Scientist: The target is the ribonuclease P protein component of Candidatus Purcelliella pentastirinorum: MNFCYSKKYRLLHNFEFKNILFKKNRVITLFFNVFFIYNNLIFPRLGIIISKKVIRLSSDRNRIKRLLRESFRMNKKNIRFIDFVIFPKRILCNLNNNEIFKLLDDLWCRYAINN

The starting antibody Fv, with heavy (HC) and light (LC) chains each numbered sequentially, is: VH: QVQLVQSGAEVKKPGSSVKVSCKASGYISTFLVIHWVRQAPGQGLEWIGYILPIKSITEYNQKFKDKATITADESTNTAYMELSSLRSEDTAVYYCARFEEYGNYWGQGTLVTVSS VL: DIQMTQSPSTLSASVGDRVTITCSASSSVLSLHWYQQKPGKAPKLLIYTIDKLESGVPARFSGSGSGTEFTLTISSLQPDDFATYYCHQLDDNRLTFGQGTKVEVK

Colleague: All structures and binding effects here are computed, not measured.

Scientist: What do HC F31E and LC D51S do?

Colleague: HC F31 rests against target F31, L95, E99, K102 and L103, while LC D51 grazes target K24. Predicted affinity decreases sharply, leaving no reliable pose. A carboxylate may suit that largely hydrophobic patch poorly.

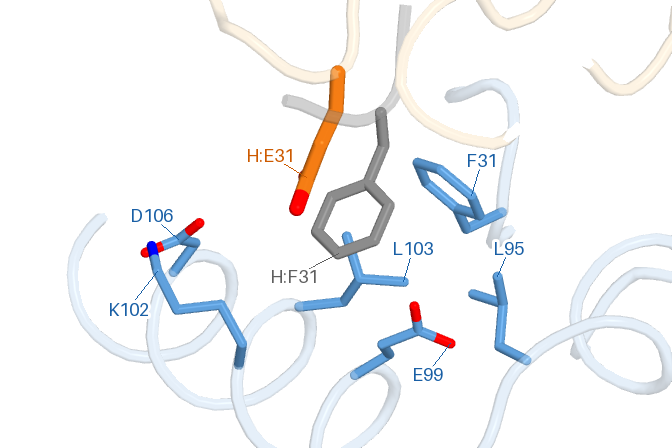
HC F31E near target F31, L95 and L103, with old side chains gray, new ones orange and target residues blue. These views use one predicted model apiece and draw its polar contacts as dashes; the discussion ignores those that don't recur across predictions.

Scientist: And HC L52Y with LC K52M?

Colleague: HC L52 brushes target I91 and L95, and LC K52 hydrogen-bonds to target K24's backbone. Predicted binding is weaker, with uncertain placement. Tyrosine may crowd its neighbors, and methionine cannot donate that bond.

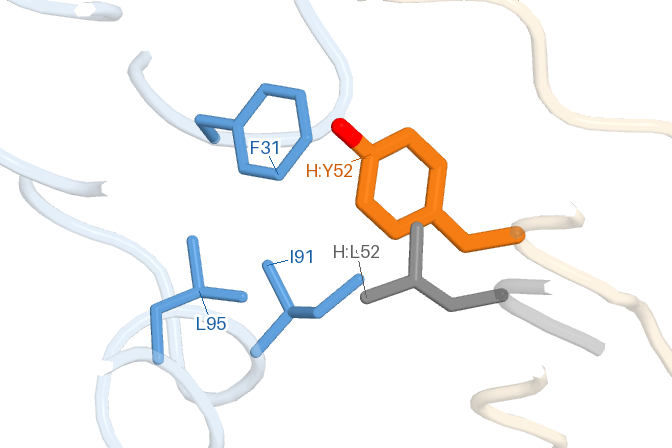
HC L52Y beside target F31, I91 and L95.

Scientist: How about HC V33Y, HC Y50V and LC D91Y?

Colleague: HC V33 contacts target L30, HC Y50 meets target I91, and LC D91 skims target N33 and K89. This is expected to be a much weaker binder. No dependable pose emerges, though redistributing so much bulk could spoil the fit.

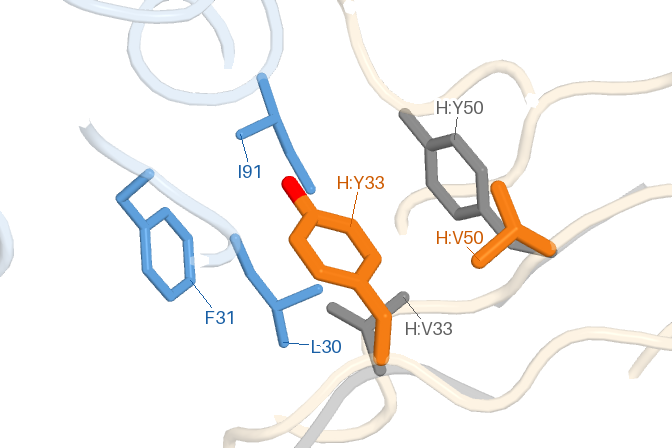
HC V33Y and Y50V overlaid on the earlier pose, near target L30, F31 and I91.

Scientist: What about HC L52N, LC K52P and LC D92E?

Colleague: The first two positions touch the target as before, and LC D92 just reaches target R90. Predicted affinity falls steeply, and the pose is unresolved. Proline removes the bond donor and might distort its loop.

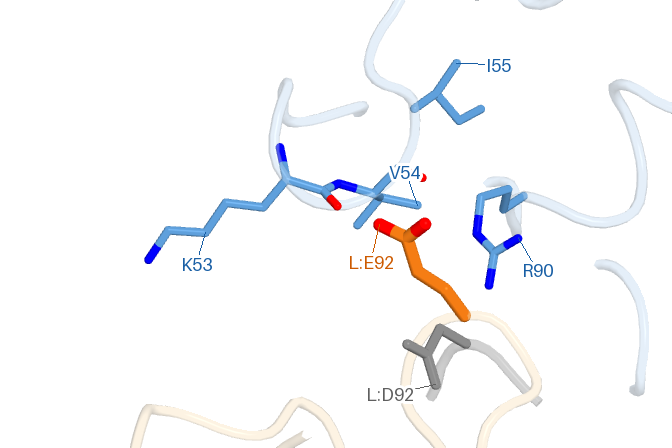
LC D92E overlaid on the earlier pose, near target K53 and R90.

Scientist: Suppose we combine HC V33I, HC E59Q and LC S31K?

Colleague: HC V33 touches target L30, HC E59 salt-bridges target R90, and LC S31 meets target I28. Predicted binding is far weaker, without a trustworthy pose. Removing an acid and adding lysine could be unfavorable against this basic target.

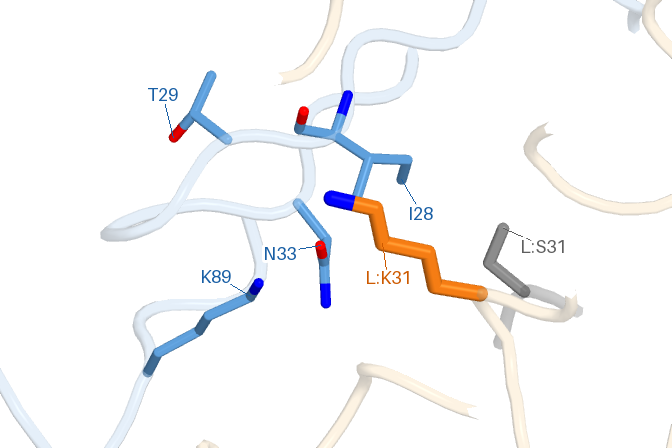
LC S31K overlaid on the earlier pose, near target I28 and K89.

Scientist: What happens with HC F31V, K55R and E101W?

Colleague: HC F31 covers the patch around target L103, and HC K55 pairs with target E99. HC E101 touches target V27 and salt-bridges target R110. Predicted affinity increases greatly, making this the working design.

Valine retains target F31, E99 and L103, while arginine keeps the bridge and adds a hydrogen bond to target N94's backbone. Tryptophan lies against target V27, T29 and R110. Broader packing may outweigh its lost bridge and two lost LC hydrogen bonds, but no mutation is isolated.

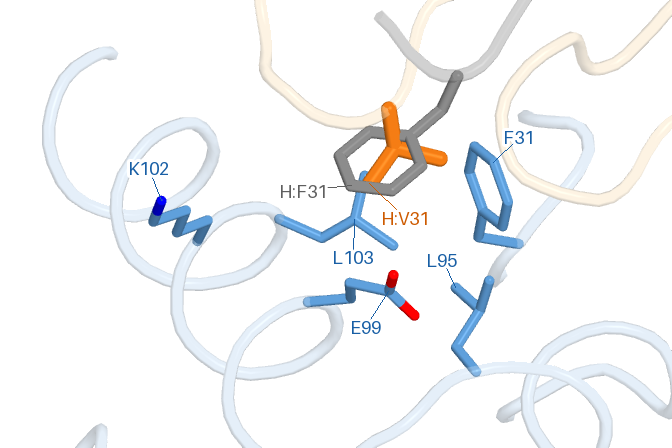
HC F31V among target F31, E99 and L103.

Scientist: From there, what about HC T30L, HC V33A and LC S31T?

Colleague: HC T30 touches target K102, HC V33 now meets target L30 and F31, and LC S31 contacts target I28. Predicted binding weakens greatly. Threonine keeps I28, but leucine finds no stable partner and alanine hardly reaches L30, suggesting lost packing.

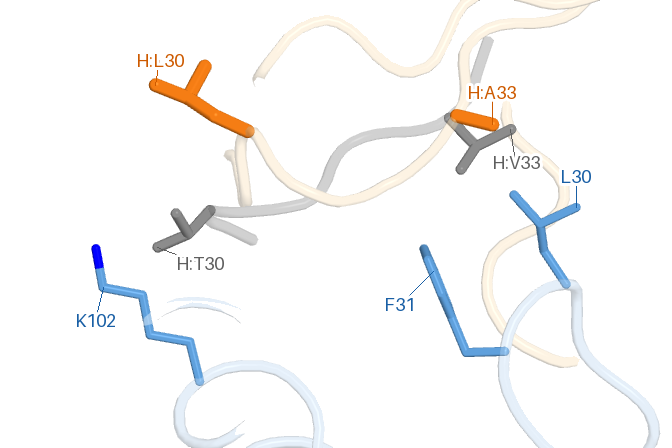
HC T30L and V33A near target L30, F31 and K102.

Scientist: And HC Y50F with LC L30F and S31A?

Colleague: HC Y50 now leans on target L30. LC L30 contacts target I28 and F35, its backbone bonding to target R26, and LC S31 also touches I28. A weaker binder is expected. Those contacts all survive, so they don't explain the decline.

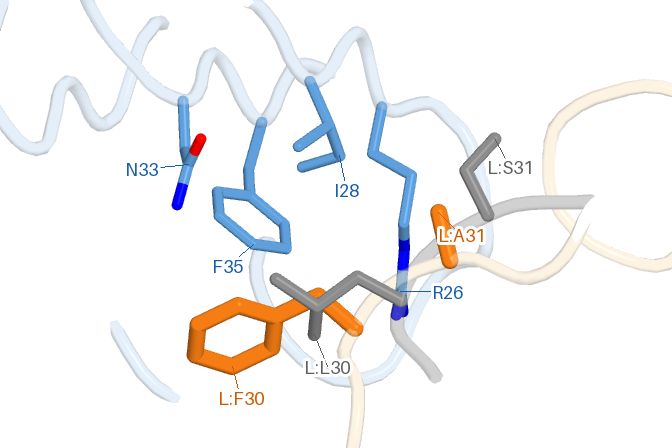
LC L30F and S31A beside target R26, I28 and F35.

Scientist: What do HC Y27I, I57L and Y102R change?

Colleague: Beforehand, HC Y27 hydrogen-bonds to target D106, HC I57 meets target N94, and HC Y102 touches target R110. Predicted affinity is essentially unchanged, so the working design stays. Leucine adds target I91, perhaps offsetting the lost D106 bond and the new arginine's repulsion from R110.

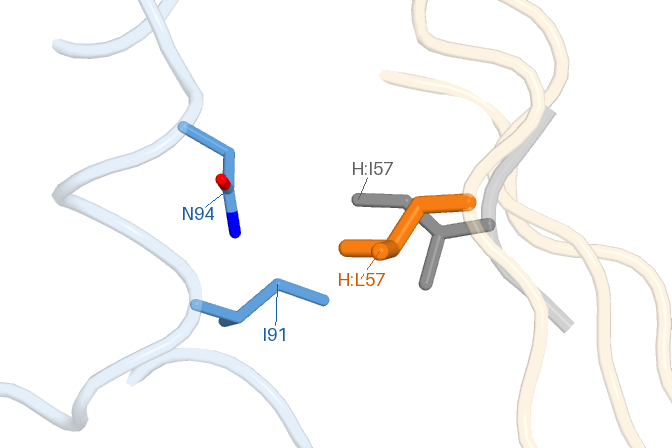
HC I57L beside target I91 and N94.

Scientist: How do HC I54V, LC S31N and LC D91E fare?

Colleague: HC I54 rests on target E99, LC S31 contacts target I28, and LC D91 grazes it. Predicted affinity drops a long way. Only that faint last contact disappears, which hardly accounts for the loss.

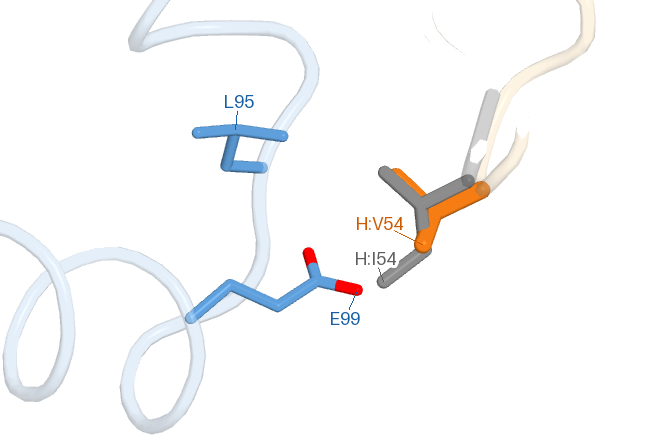
HC I54V near target L95 and E99.

Scientist: What of HC R55T and Y102W?

Colleague: HC R55 bonds to target N94's backbone and salt-bridges target E99, while HC Y102 meets target R110. Predicted binding is much weaker, with no convincing pose. Threonine cannot form that bridge, a plausible cost, though tryptophan's bulk may contribute.

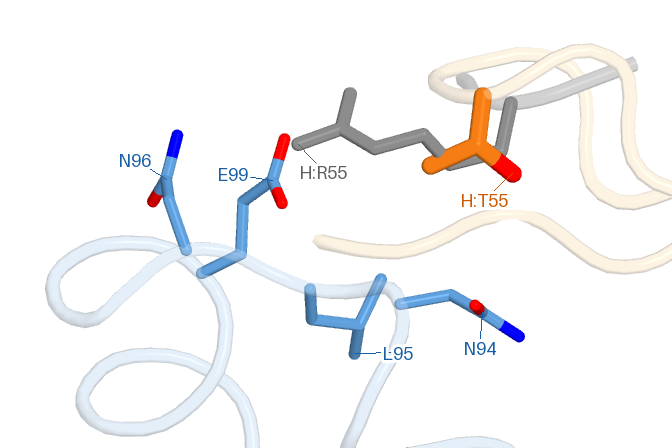
HC R55T near target N94 and E99.

Scientist: And HC S29A, LC L30H and LC N93D?

Colleague: HC S29 hydrogen-bonds to target D106, and LC L30 contacts target R26, I28 and F35. LC N93 touches target L30 and bonds to target K89. We should expect a far weaker binder, its placement unclear. Alanine lacks the hydroxyl, and histidine may suit the nonpolar contacts less well.

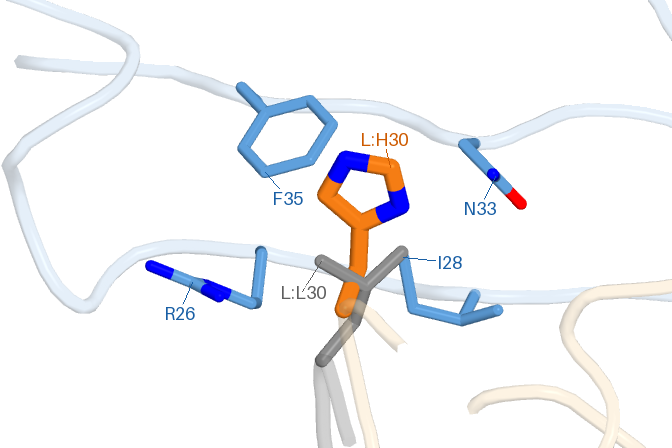
LC L30H near target R26, I28 and F35.

Scientist: What about HC I57N, HC W101E and LC L30E?

Colleague: HC I57 touches target N94, HC W101 covers target V27, T29 and R110, and LC L30 meets target R26, I28 and F35. Predicted affinity decreases. Asparagine keeps N94, and the glutamates salt-bridge R110 and R26 but give up T29 and I28. Charge pairing apparently fails to replace packing.

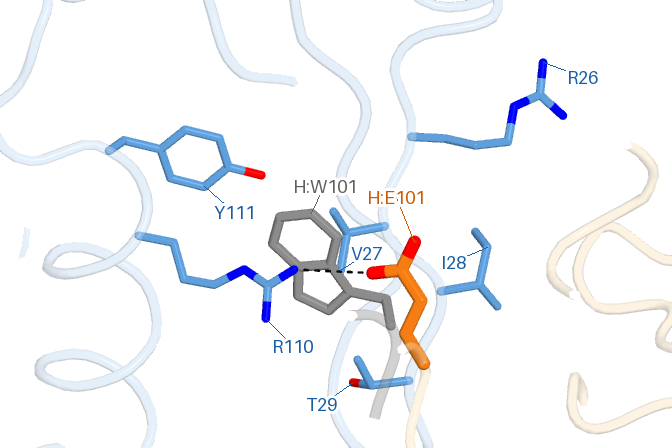
HC W101E beside target V27, T29 and R110.

Scientist: And HC T30S with HC W101F?

Colleague: HC T30 rests on target K102, and HC W101 on target V27, T29 and R110. Predicted binding is about level, and the working design stands. Serine hydrogen-bonds to target D106, while phenylalanine keeps all three partners, suggesting either aromatic ring can serve.

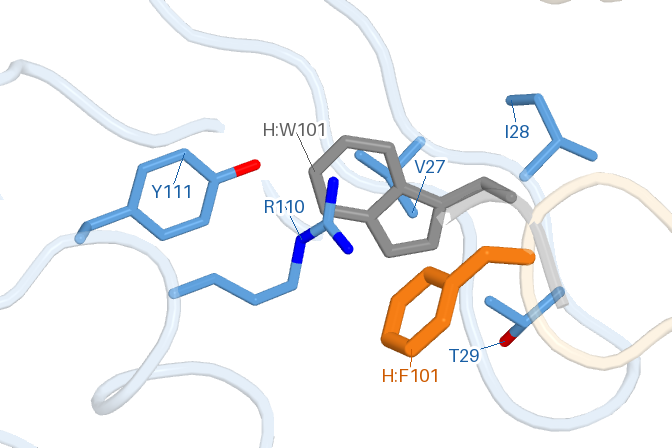
HC W101F against target V27, T29 and R110.

Scientist: What follows from HC V31K and Y50F?

Colleague: HC V31 contacts target F31, E99 and L103, and HC Y50 touches target L30. Predicted affinity decreases substantially. Lysine keeps only L103 and approaches the positive target K102, while phenylalanine shifts to target I91. Repulsion is plausible, but both designs containing HC Y50F decline, so it may share responsibility.

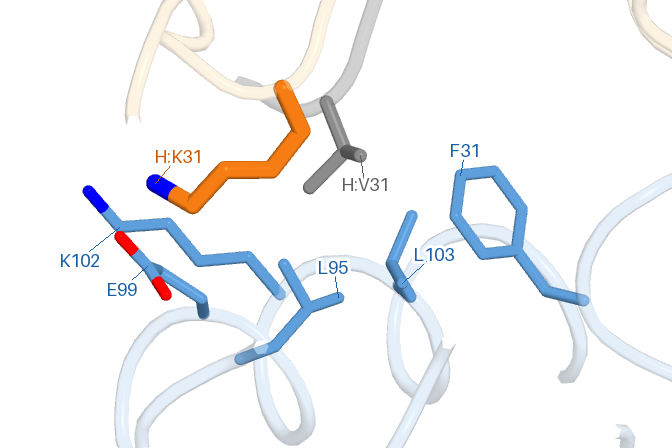
HC V31K near target K102 and L103.

Scientist: How about HC F99E and LC L90Y?

Colleague: HC F99 has no consistent target partner, and LC L90 only brushes target I28. Predicted binding is stronger, and this becomes the working design. Glutamate contacts target T29 and L30 and hydrogen-bonds to the latter's backbone, while tyrosine also reaches T29. Engaging this loop from two underused positions probably helps, although LC S31 loses I28.

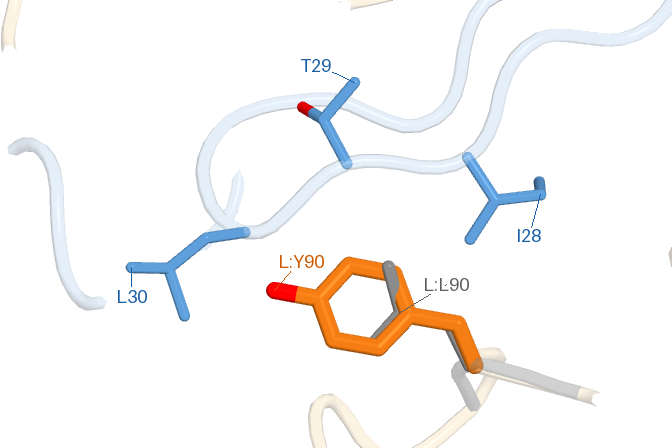
LC L90Y beside target I28, T29 and L30.

Scientist: And HC S29E, HC R55K and LC L30V on top?

Colleague: HC S29 now skims target K102, and HC R55 bonds to target N94 and E99. LC L30 contacts target R26, I28 and F35. This is expected to be a stronger binder, so it is carried forward.

Lysine keeps the E99 bridge and trades N94 for target L95. Valine retains its contacts and adds packing against R26, and HC W101 gains target Y111, including a hydrogen bond. These gains may outweigh placing glutamate near the acidic target D106.

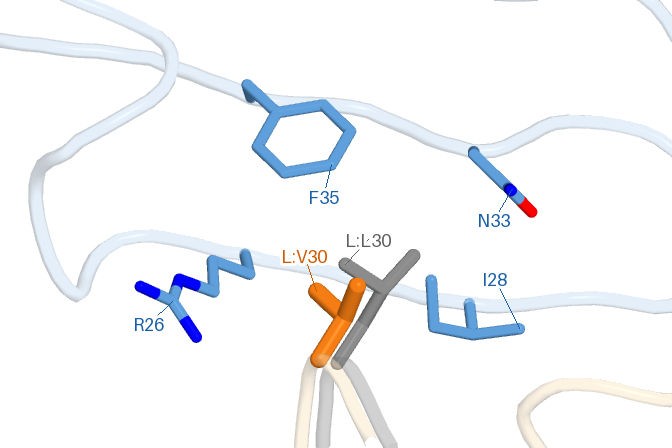
LC L30V against target R26, I28 and F35.

Scientist: Which design is best overall?

Colleague: That one, with a confidently modelled interface and much stronger predicted binding than the start. It carries HC S29E, F31V, F99E and E101W, plus LC L30V and L90Y: VH: QVQLVQSGAEVKKPGSSVKVSCKASGYIETVLVIHWVRQAPGQGLEWIGYILPIKSITEYNQKFKDKATITADESTNTAYMELSSLRSEDTAVYYCAREEWYGNYWGQGTLVTVSS VL: DIQMTQSPSTLSASVGDRVTITCSASSSVVSLHWYQQKPGKAPKLLIYTIDKLESGVPARFSGSGSGTEFTLTISSLQPDDFATYYCHQYDDNRLTFGQGTKVEVK

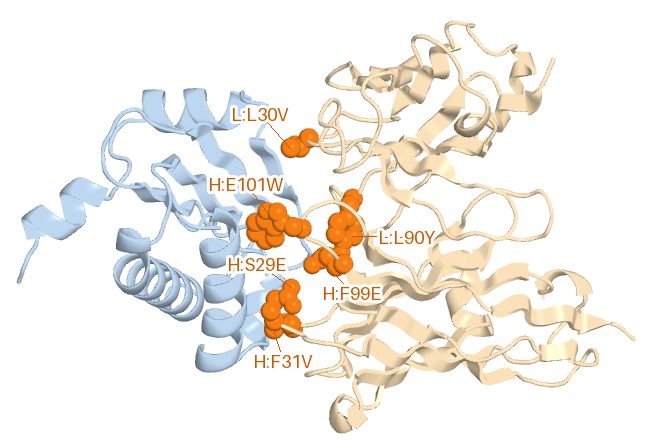
The final complex, with the target pale blue, the binder pale orange and side chains differing from the start as orange spheres.

Scientist: So what does this target want?

Colleague: The predictions favor compact hydrophobic side chains at HC 31 and 33, against target L30, F31 and L103, and at LC 30, against target I28 and F35. They favor an aromatic at HC 101, over target V27, T29 and R110, and a positive charge at HC 55 for target E99. HC E99 and LC Y90 together engage the target's T29 loop, supported by HC Y50 and LC N93, while LC K52 bonds to target K24's backbone.

They disfavor charge at HC 31, resizing HC 33, replacing HC Y50 or LC S31, and trading packing for salt bridges. Since mutations always come in groups, each single-position preference remains an inference.